Side-chain swaps in a minibinder against a YtkA-like protein

The target is a YtkA-like domain-containing protein from Pseudomonadota. Its site is mostly a surface of strands, faced by a 65-residue binder with two helices.

Target sequence: MKPFWLLAAMATLLTAPLAAQAEDHTGHTMPGMNHGADPHASHGQTGMFMRTVEVDGIAVTFHVMPTTPDMDHGGTHNLMVKFAQGGGEVMPTGANSKVIHPGDVEESHMLMKMGGWWMAGYDLSAQGAHQIMVLFMTDDGAKHFTGIWYPNEP

Starting binder: DILESMSDEDLTRLFQALTKAYQAKKKGGGSGDPDFDSDVAGMSIEELQILADKIFDIFYRRSRQ

Predicted structure:
């Protein structure tokens, strides 16, 4: 039996949807567009996209690659995220991701930890810039937001 | 609007519980271990994702204030 607060929270969701539109990009975004500069790279030929940004002293590495039979988490691409600080691995106590696609279409997936990577599948084949965002929590209870553009900034 | 009325501390605990429950369900439910909050242990993958996305948005808005 589901708890009362859970049922009430789900009902609220259905009656008052909240969308994070407009203002985004709270982290530093480094230009990592070498692969995006290739002709027609949006078709997955440059599937070796990797970019690291820092937020609150934590290095967050985004790796995006096309889905393969060996790595299929649902979608056209795998998003893989790694967290490091001081040369060591950071283990988030909570993590979720969101992508705002061209046309302001939102897709959100919780990340599954697999080895040193936190992963989700996304549909990233649409032409244009996708804003990839991550919320994660560290063991001190702090919340951290960061993001990048894939494959290029708009 | 119950989530919106919750403190950051309570939302953090809930978000961490959702993350743990998601890991257990995606790994094939290998734990069967009640280490997770029993209130979220019975939630479907879809319910976990919806709730986590709501908490994401609340924290995002609060962090911008």
């Amino acid at each position: 039996m589901k708890p009362f607060w859970l049922l009430a929270a789900m009902a609220t969701l259905l009656t008052a949807p909240l969308a994070a539109q407009a203002e985004d990009h709270t982290g530093h975004t480094m230009p990592g567009m070498n692969h995006g500069a290739d002709p027609h790279a949006s078709h997955g030929q440059t599937g070796m996209f990797m970019r690291t940004v820092e937020v609150d002293g934590i290095a967050v590495t985004f790796h995006v690659m096309p889905t393969t039979p060996d790595m299929d988490h649902g979608g056209t691409h795998n998003l893989m995220v790694k967290f490091a600080q001081g040369g060591g691995e950071v283990m988030p106590t909570g993590a979720n991701s969101k992508v705002i696609h061209p046309g302001d279409v939102e897709e959100s997936h919780m990340l599954m930890k697999m080895g040193g990577w936190w992963m989700a599948g996304y549909d990233l084949s649409a032409q244009g810039a996708h804003q990839i965002m991550v919320l994660f929590m560290t063991d001190d209870g702090a919340k951290h937001f960061t993001g990048i553009w894939y494959p290029n900034e708009p | 609007d119950i989530l919106e009325s919750m403190s950051d501390e309570d939302l953090t605990r809930l978000f961490q519980a959702l993350t743990k429950a998601y890991q257990a369900k995606k790994k094939g439910g290998g734990s069967g271990d009640p280490d997770f909050d029993s209130d979220v242990a019975g939630m479907s993958i879809e319910e976990l994702q919806i709730l986590a996305d709501k908490i994401f948005d609340i924290f995002y808005r609060r962090s911008r204030q």

Every structure and effect on binding here comes from computation, not experiment. Each step alters the baseline, the best design so far, which changes only where stated. Residues are the binder's unless introduced as the target's.

1. I2 touches target A8, F15 rests on target G94, A95, N96, L135 and M137, Q23 hydrogen-bonds to target backbone, and R61 has no steady partner. Would I2L/F15V/Q23W/R61S bind any differently from the baseline? Prediction: yes, far more weakly. No reliable pose emerges. Valine may be too small for F15's broad patch, though four swaps share the blame.

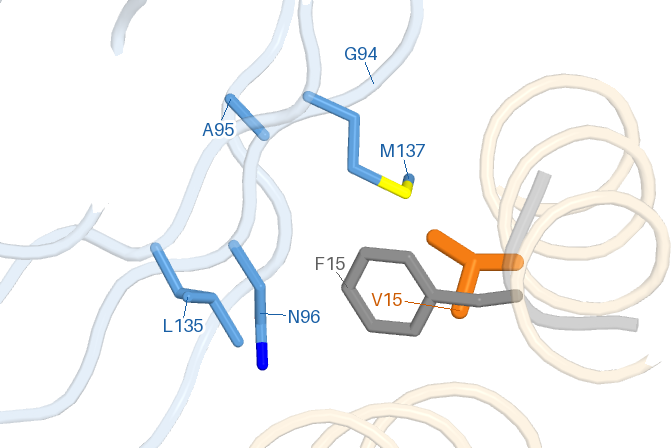
F15V (old side chain gray, new orange) beside target N96, L135 and M137 (blue). Here and below, any dashes link polar atoms that lie close in one sampled model; some don't hold up in repeat predictions, and the text doesn't count them.

2. D1 grazes target T12, loop residues D39 and M43 touch the target's N-terminal stretch, and F56 lies against target K98, L135 and F145. Does D1Q/D39L/M43L/F56W tend to improve or spoil binding? Prediction: it spoils it badly. The binder's placement becomes uncertain, perhaps because tryptophan overfills F56's space.

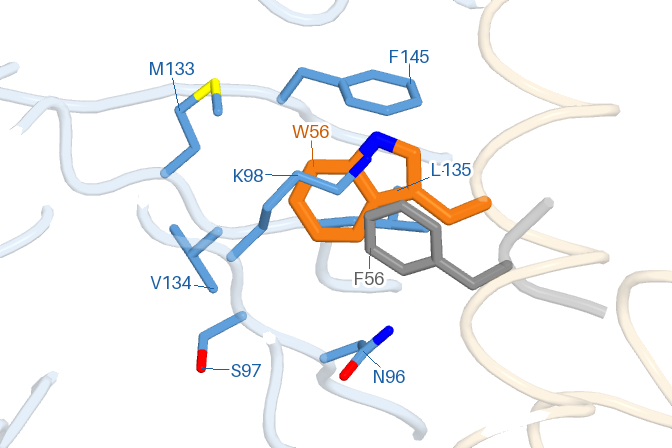
F56W with target K98, L135 and F145.

3. F15 and F56 share target L135, while A52 and, faintly, L48 touch target M110. Would F15R/L48F/A52R/F56E bind less well than the baseline? Prediction: yes, far less well. No convincing complex forms, plausibly because charges replace rings on a largely nonpolar surface.

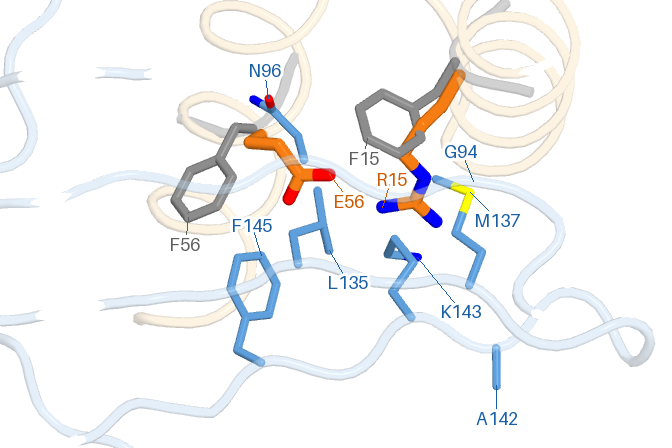
F56E and F15R with target L135, M137 and F145.

4. E47 and R61, in helix 2, lack steady target contacts. Would E47Q/R61T compromise the binder's hold? Prediction: unlikely; it stays about the same. Q47 reaches target L13 and T61 remains free, suggesting both positions are peripheral.

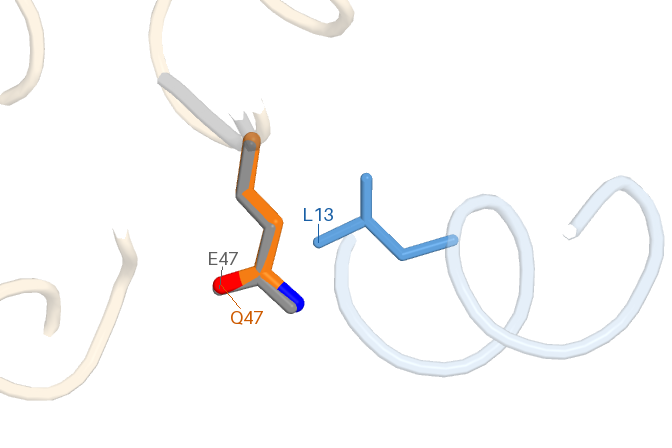
E47Q beside target L13.

5. In helix 1, Q16 hydrogen-bonds to target T93, and T19 meets target G94, W118 and the A95 backbone. D37 has no steady partner, and F59 covers target M137, K143 and F145. Does the binder bind better with Q16V/T19S/D37P/F59L? Prediction: yes, better. V16 packs against target T93 and M137, S19 keeps only target G94, L59 keeps target K143 and F145, and P37 stays free. Smaller side chains may let the helices settle more comfortably. All four swaps enter the baseline.

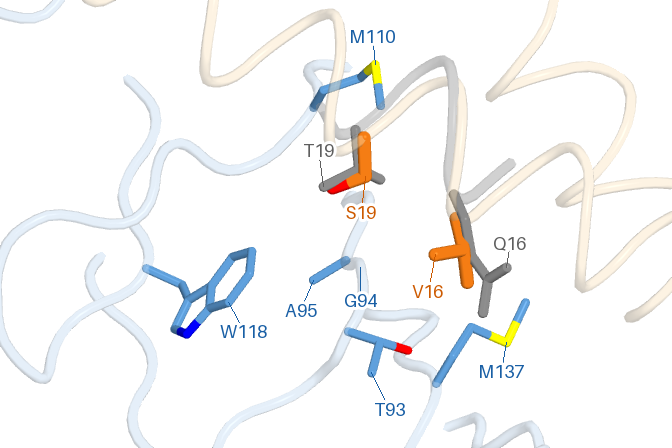
T19S and Q16V with target T93, G94 and M137.

6. D39 touches target W5, and D57 forms a salt bridge with target K98 near the like-charged target E106. What does D39L/D57W mean for target engagement? Prediction: much weaker engagement. L39 loses its contact, W57 lies against target K98 and E106, and the binder shifts. The bulky ring may displace helix 2.

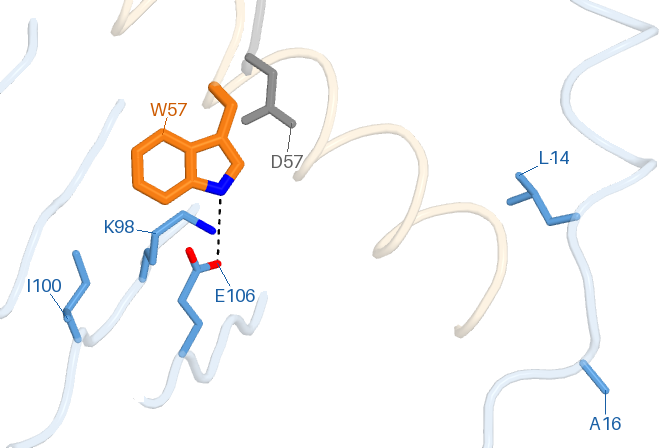
D57W with target K98 and E106.

7. L18 and L48 only brush target M110. Would L18P/L48E change binding? Prediction: yes, it becomes far weaker. The binder moves, and V16, S19 and Y22 each lose a contact. Proline lacks the backbone hydrogen a helix needs, so it probably distorts helix 1.

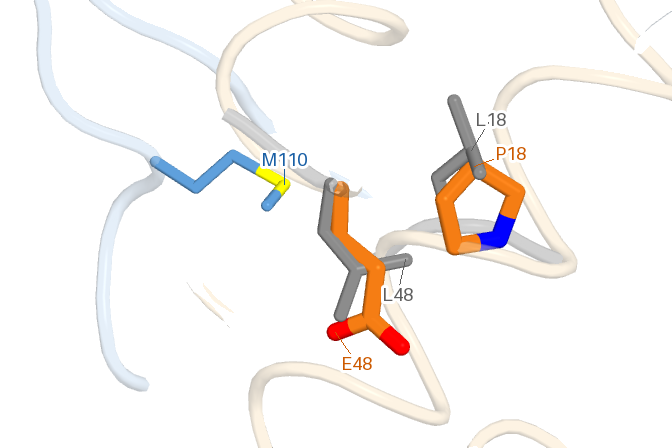
L18P and L48E near target M110.

8. F15 spans its broad patch, D39 touches target W5, D53 pairs with target K98, and K54 grazes target T12. Does F15L/D39S/D53E/K54D help or harm binding? Prediction: seemingly neither. In a shifted pose, L15 still covers target L135 and M137, E53 retains the salt bridge, and S39 and D54 lack steady contacts. Conserving nonpolar packing and charge may suffice.

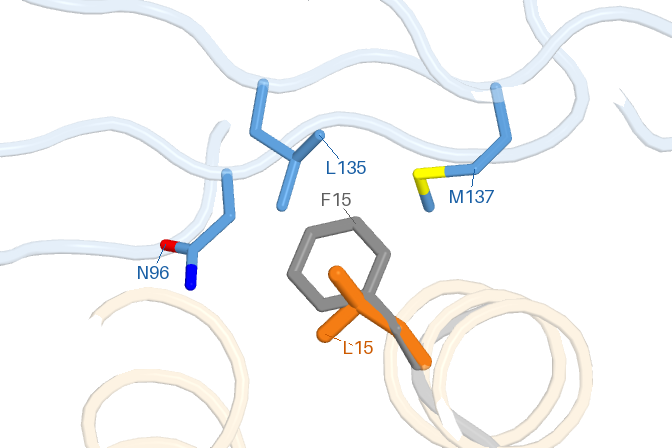
F15L with target N96, L135 and M137.

9. D8 forms a salt bridge with target K143, L48 and A52 lie by target M110, and Y60 rests on target F145. Would D8Y/L48F/A52G/Y60Q bind less well? Prediction: yes, much less well. No dependable pose is found. Losing a charge pair and an aromatic contact could contribute, as could glycine loosening helix 2.

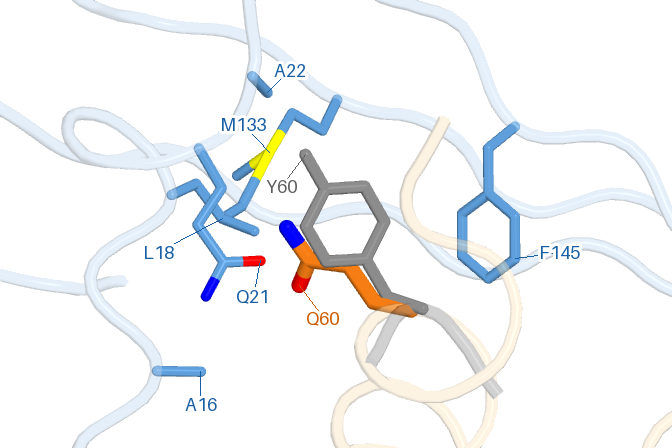
Y60Q with target M133 and F145.

10. D8 and D53 pair with target K143 and K98, respectively. Would D8M/D53L loosen the binder's hold? Prediction: yes, severely. The model cannot place the binder with confidence. Nonpolar side chains cannot balance those lysines, which likely explains the loss.

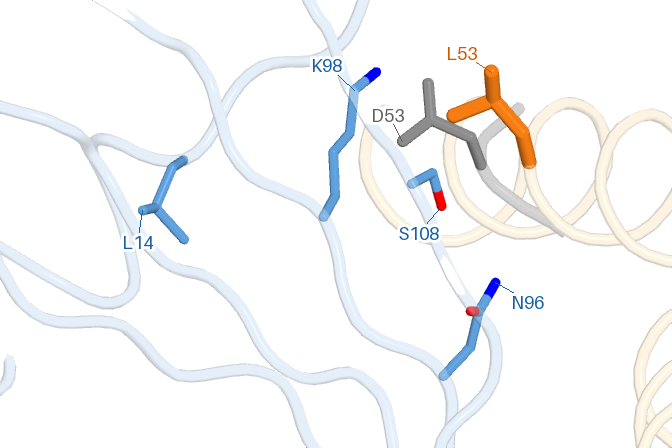
D53L with target K98 and S108.

11. S19 sits against target G94, and L59 against target K143 and F145. Is binding better with S19Y/L59A? Prediction: no, far worse. Y19 reaches target M110, L111 and W118, but F15 and V16 lose contacts, and A59 leaves target F145. Tyrosine may prop helix 1 away despite its added contacts.

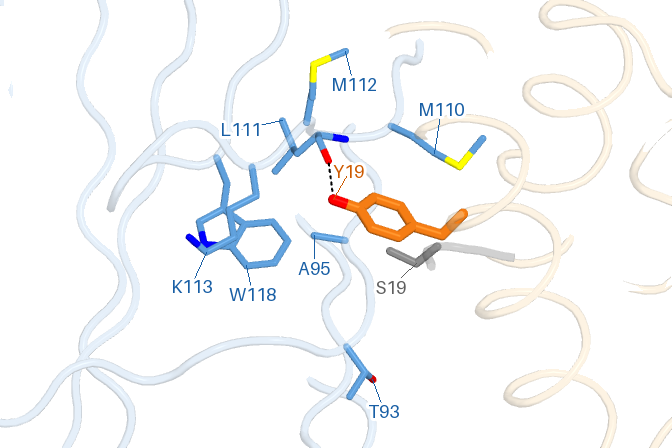
S19Y with target M110, L111 and W118.

12. L14 touches target W5, K26 target M112, and Q49 target M110, while D53 pairs with target K98. What follows for engagement from L14F/K26L/Q49I/D53E? Prediction: it weakens greatly. L26 and I49 keep their partners, but the pose shifts, F14 loses its contact and E53 makes no salt bridge. Glutamate kept that bridge in step 8, so the accompanying swaps may be responsible.

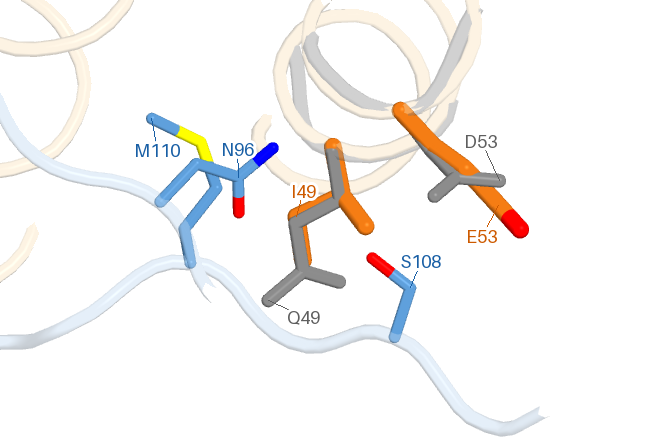
D53E and Q49I with target S108 and M110.

13. L14 meets target W5, and L59 meets target K143 and F145. Would L14M/L59I bind differently from the baseline? Prediction: yes, far more weakly. M14 adds target L6 and A9, while I59 trades target F145 for L135 as the binder moves. Isoleucine's branching near the backbone may fit poorly here.

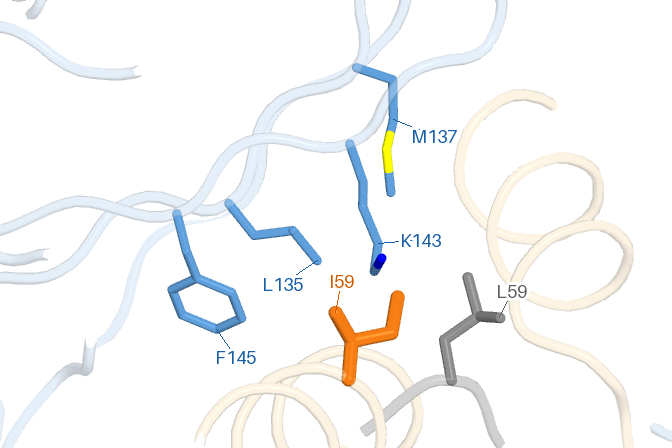
L59I with target L135, K143 and F145.

14. D8 pairs with target K143, and S19 touches target G94. Does D8N/S19T improve or spoil binding? Prediction: it spoils it. The pose shifts and T19 regains target W118 and the A95 backbone, but N8 hardly reaches target K143. The missing salt bridge is a likely cost.

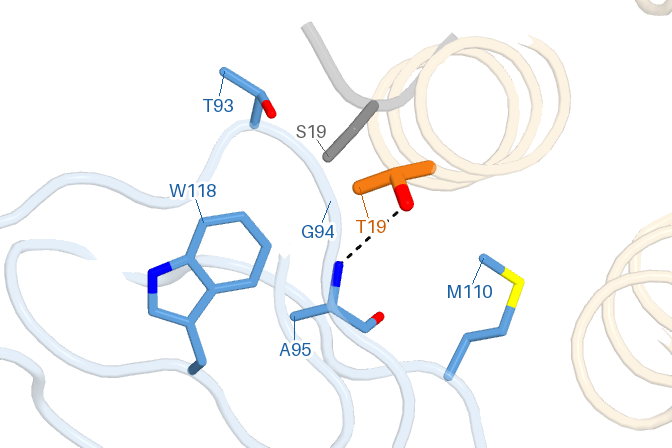
S19T with target G94, A95 and W118.

15. Q23 touches target M112 and hydrogen-bonds to the backbone of target L111 and K113; L59 contacts target K143 and F145. Would Q23E/L59F bind less well? Prediction: yes, far less well. In an altered pose, E23 keeps only the bond to target K113, and F59 misses target F145. Glutamate cannot donate hydrogen bonds as glutamine does, which may matter against backbone.

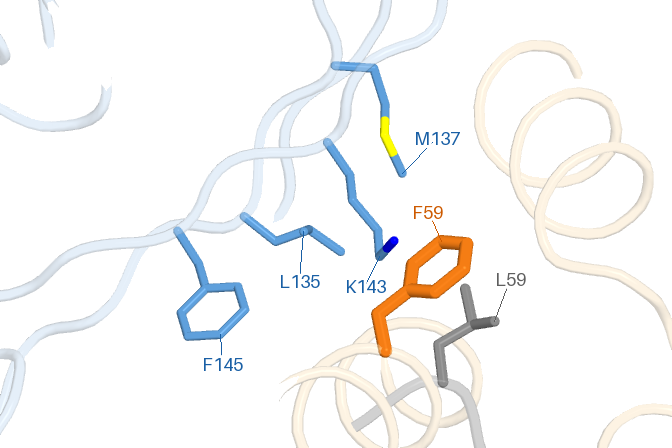
L59F with target L135, M137, K143 and F145.

16. Q23 bonds to target backbone, and K27 grazes target M112 and K113. Would Q23F/K27Y compromise the hold? Prediction: yes, greatly. F23 packs against target M112, K113 and W118 without hydrogen bonds, Y27 bonds to the target K113 backbone, and S19 leaves target G94. Two rings may crowd this edge, shifting the binder.

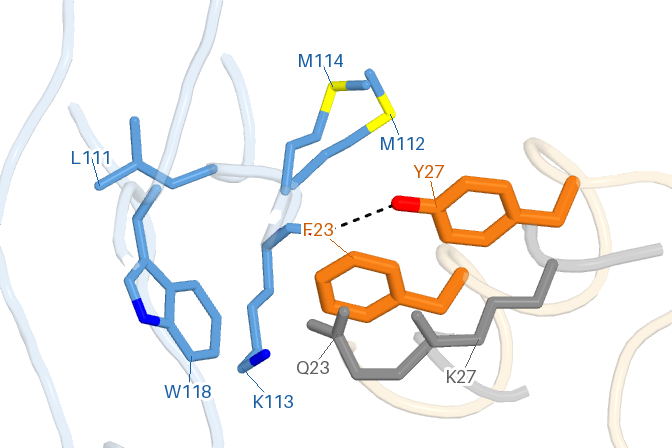
Q23F and K27Y with target M112, K113 and W118.

17. Q23 bonds to the backbone of target L111 and K113, and D57 pairs with target K98 near target E106. Does the binder do better with Q23N/D57N? Prediction: yes, it binds better. N23 keeps target M112 and the K113 backbone, N57 hydrogen-bonds to target K98, and S19 gains a bond to the target A95 backbone. Neutralizing position 57 may relieve repulsion from target E106. Both swaps join the baseline.

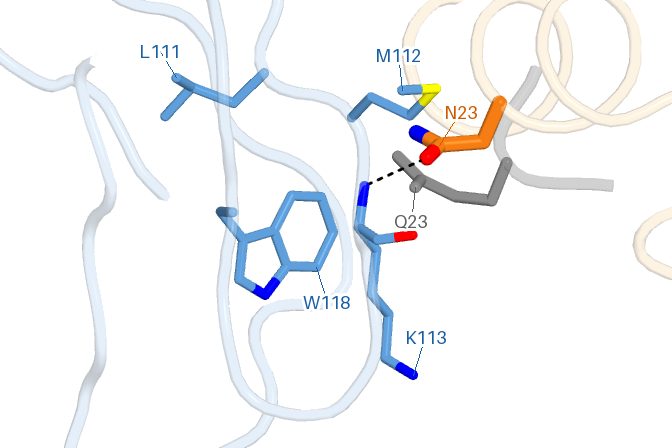
Q23N with target L111, M112 and K113.

18. D53 forms a salt bridge with target K98 and a hydrogen bond with target S108; Y60 rests on target F145. How does D53N/Y60I affect engagement? Prediction: it becomes much weaker. N53 keeps the hydrogen bond but loses the bridge. I60 still touches target F145, but L59 and S63 no longer do. With position 57 already neutral, target K98 may need this remaining acid.

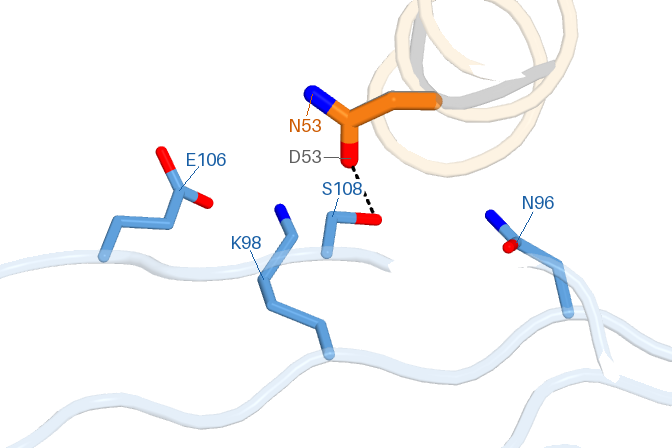
D53N with target K98, E106 and S108.

19. D39 grazes target M10, A52 touches target M110, F56 lies against target K98, M133, L135 and F145, and L59 meets target K143 and F145. Would D39P/A52V/F56L/L59F bind any differently? Prediction: yes, far more weakly. No trustworthy pose remains. Leucine may underfill F56's space, or valine may crowd target M110.

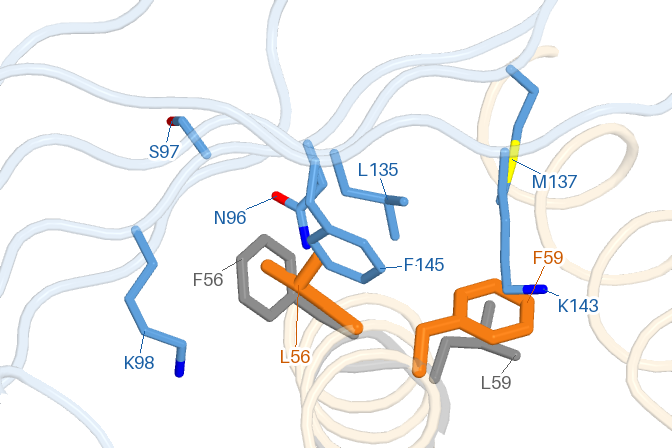
F56L and L59F with target K98, L135 and F145.

The best design overall comes from step 17 and carries Q16V/T19S/Q23N/D37P/D57N/F59L. It is predicted to bind better than the start, with a confidently modelled interface.

Final binder: DILESMSDEDLTRLFVALSKAYNAKKKGGGSGDPDFPSDVAGMSIEELQILADKIFNILYRRSRQ

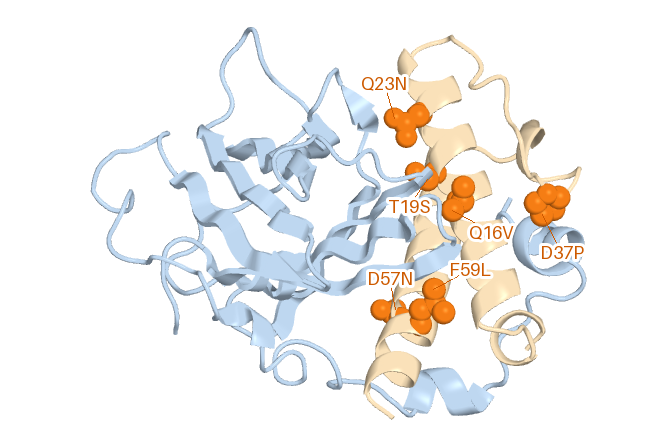
The final complex, with the target pale blue, the binder pale orange and changed side chains as orange spheres.

What does this target want? Swaps always came in groups, so individual preferences are inferences. The predictions favor a nonpolar center: phenylalanine or leucine at binder position 15 over target L135 and M137, F56 against target L135 and F145, and L59 and Y60 on target F145. They favor acids at binder positions 8 and 53, opposite target K143 and K98, but a neutral amide at 57, near target E106. Compact side chains suit the closer approaches: V16 by target T93, S19 by target G94, A52 by target M110, and N23 bonding to the target K113 backbone.

The predictions argue against charges in the nonpolar center, removing either key acid, proline within helix 1, and large rings at binder positions 19, 23 and 57.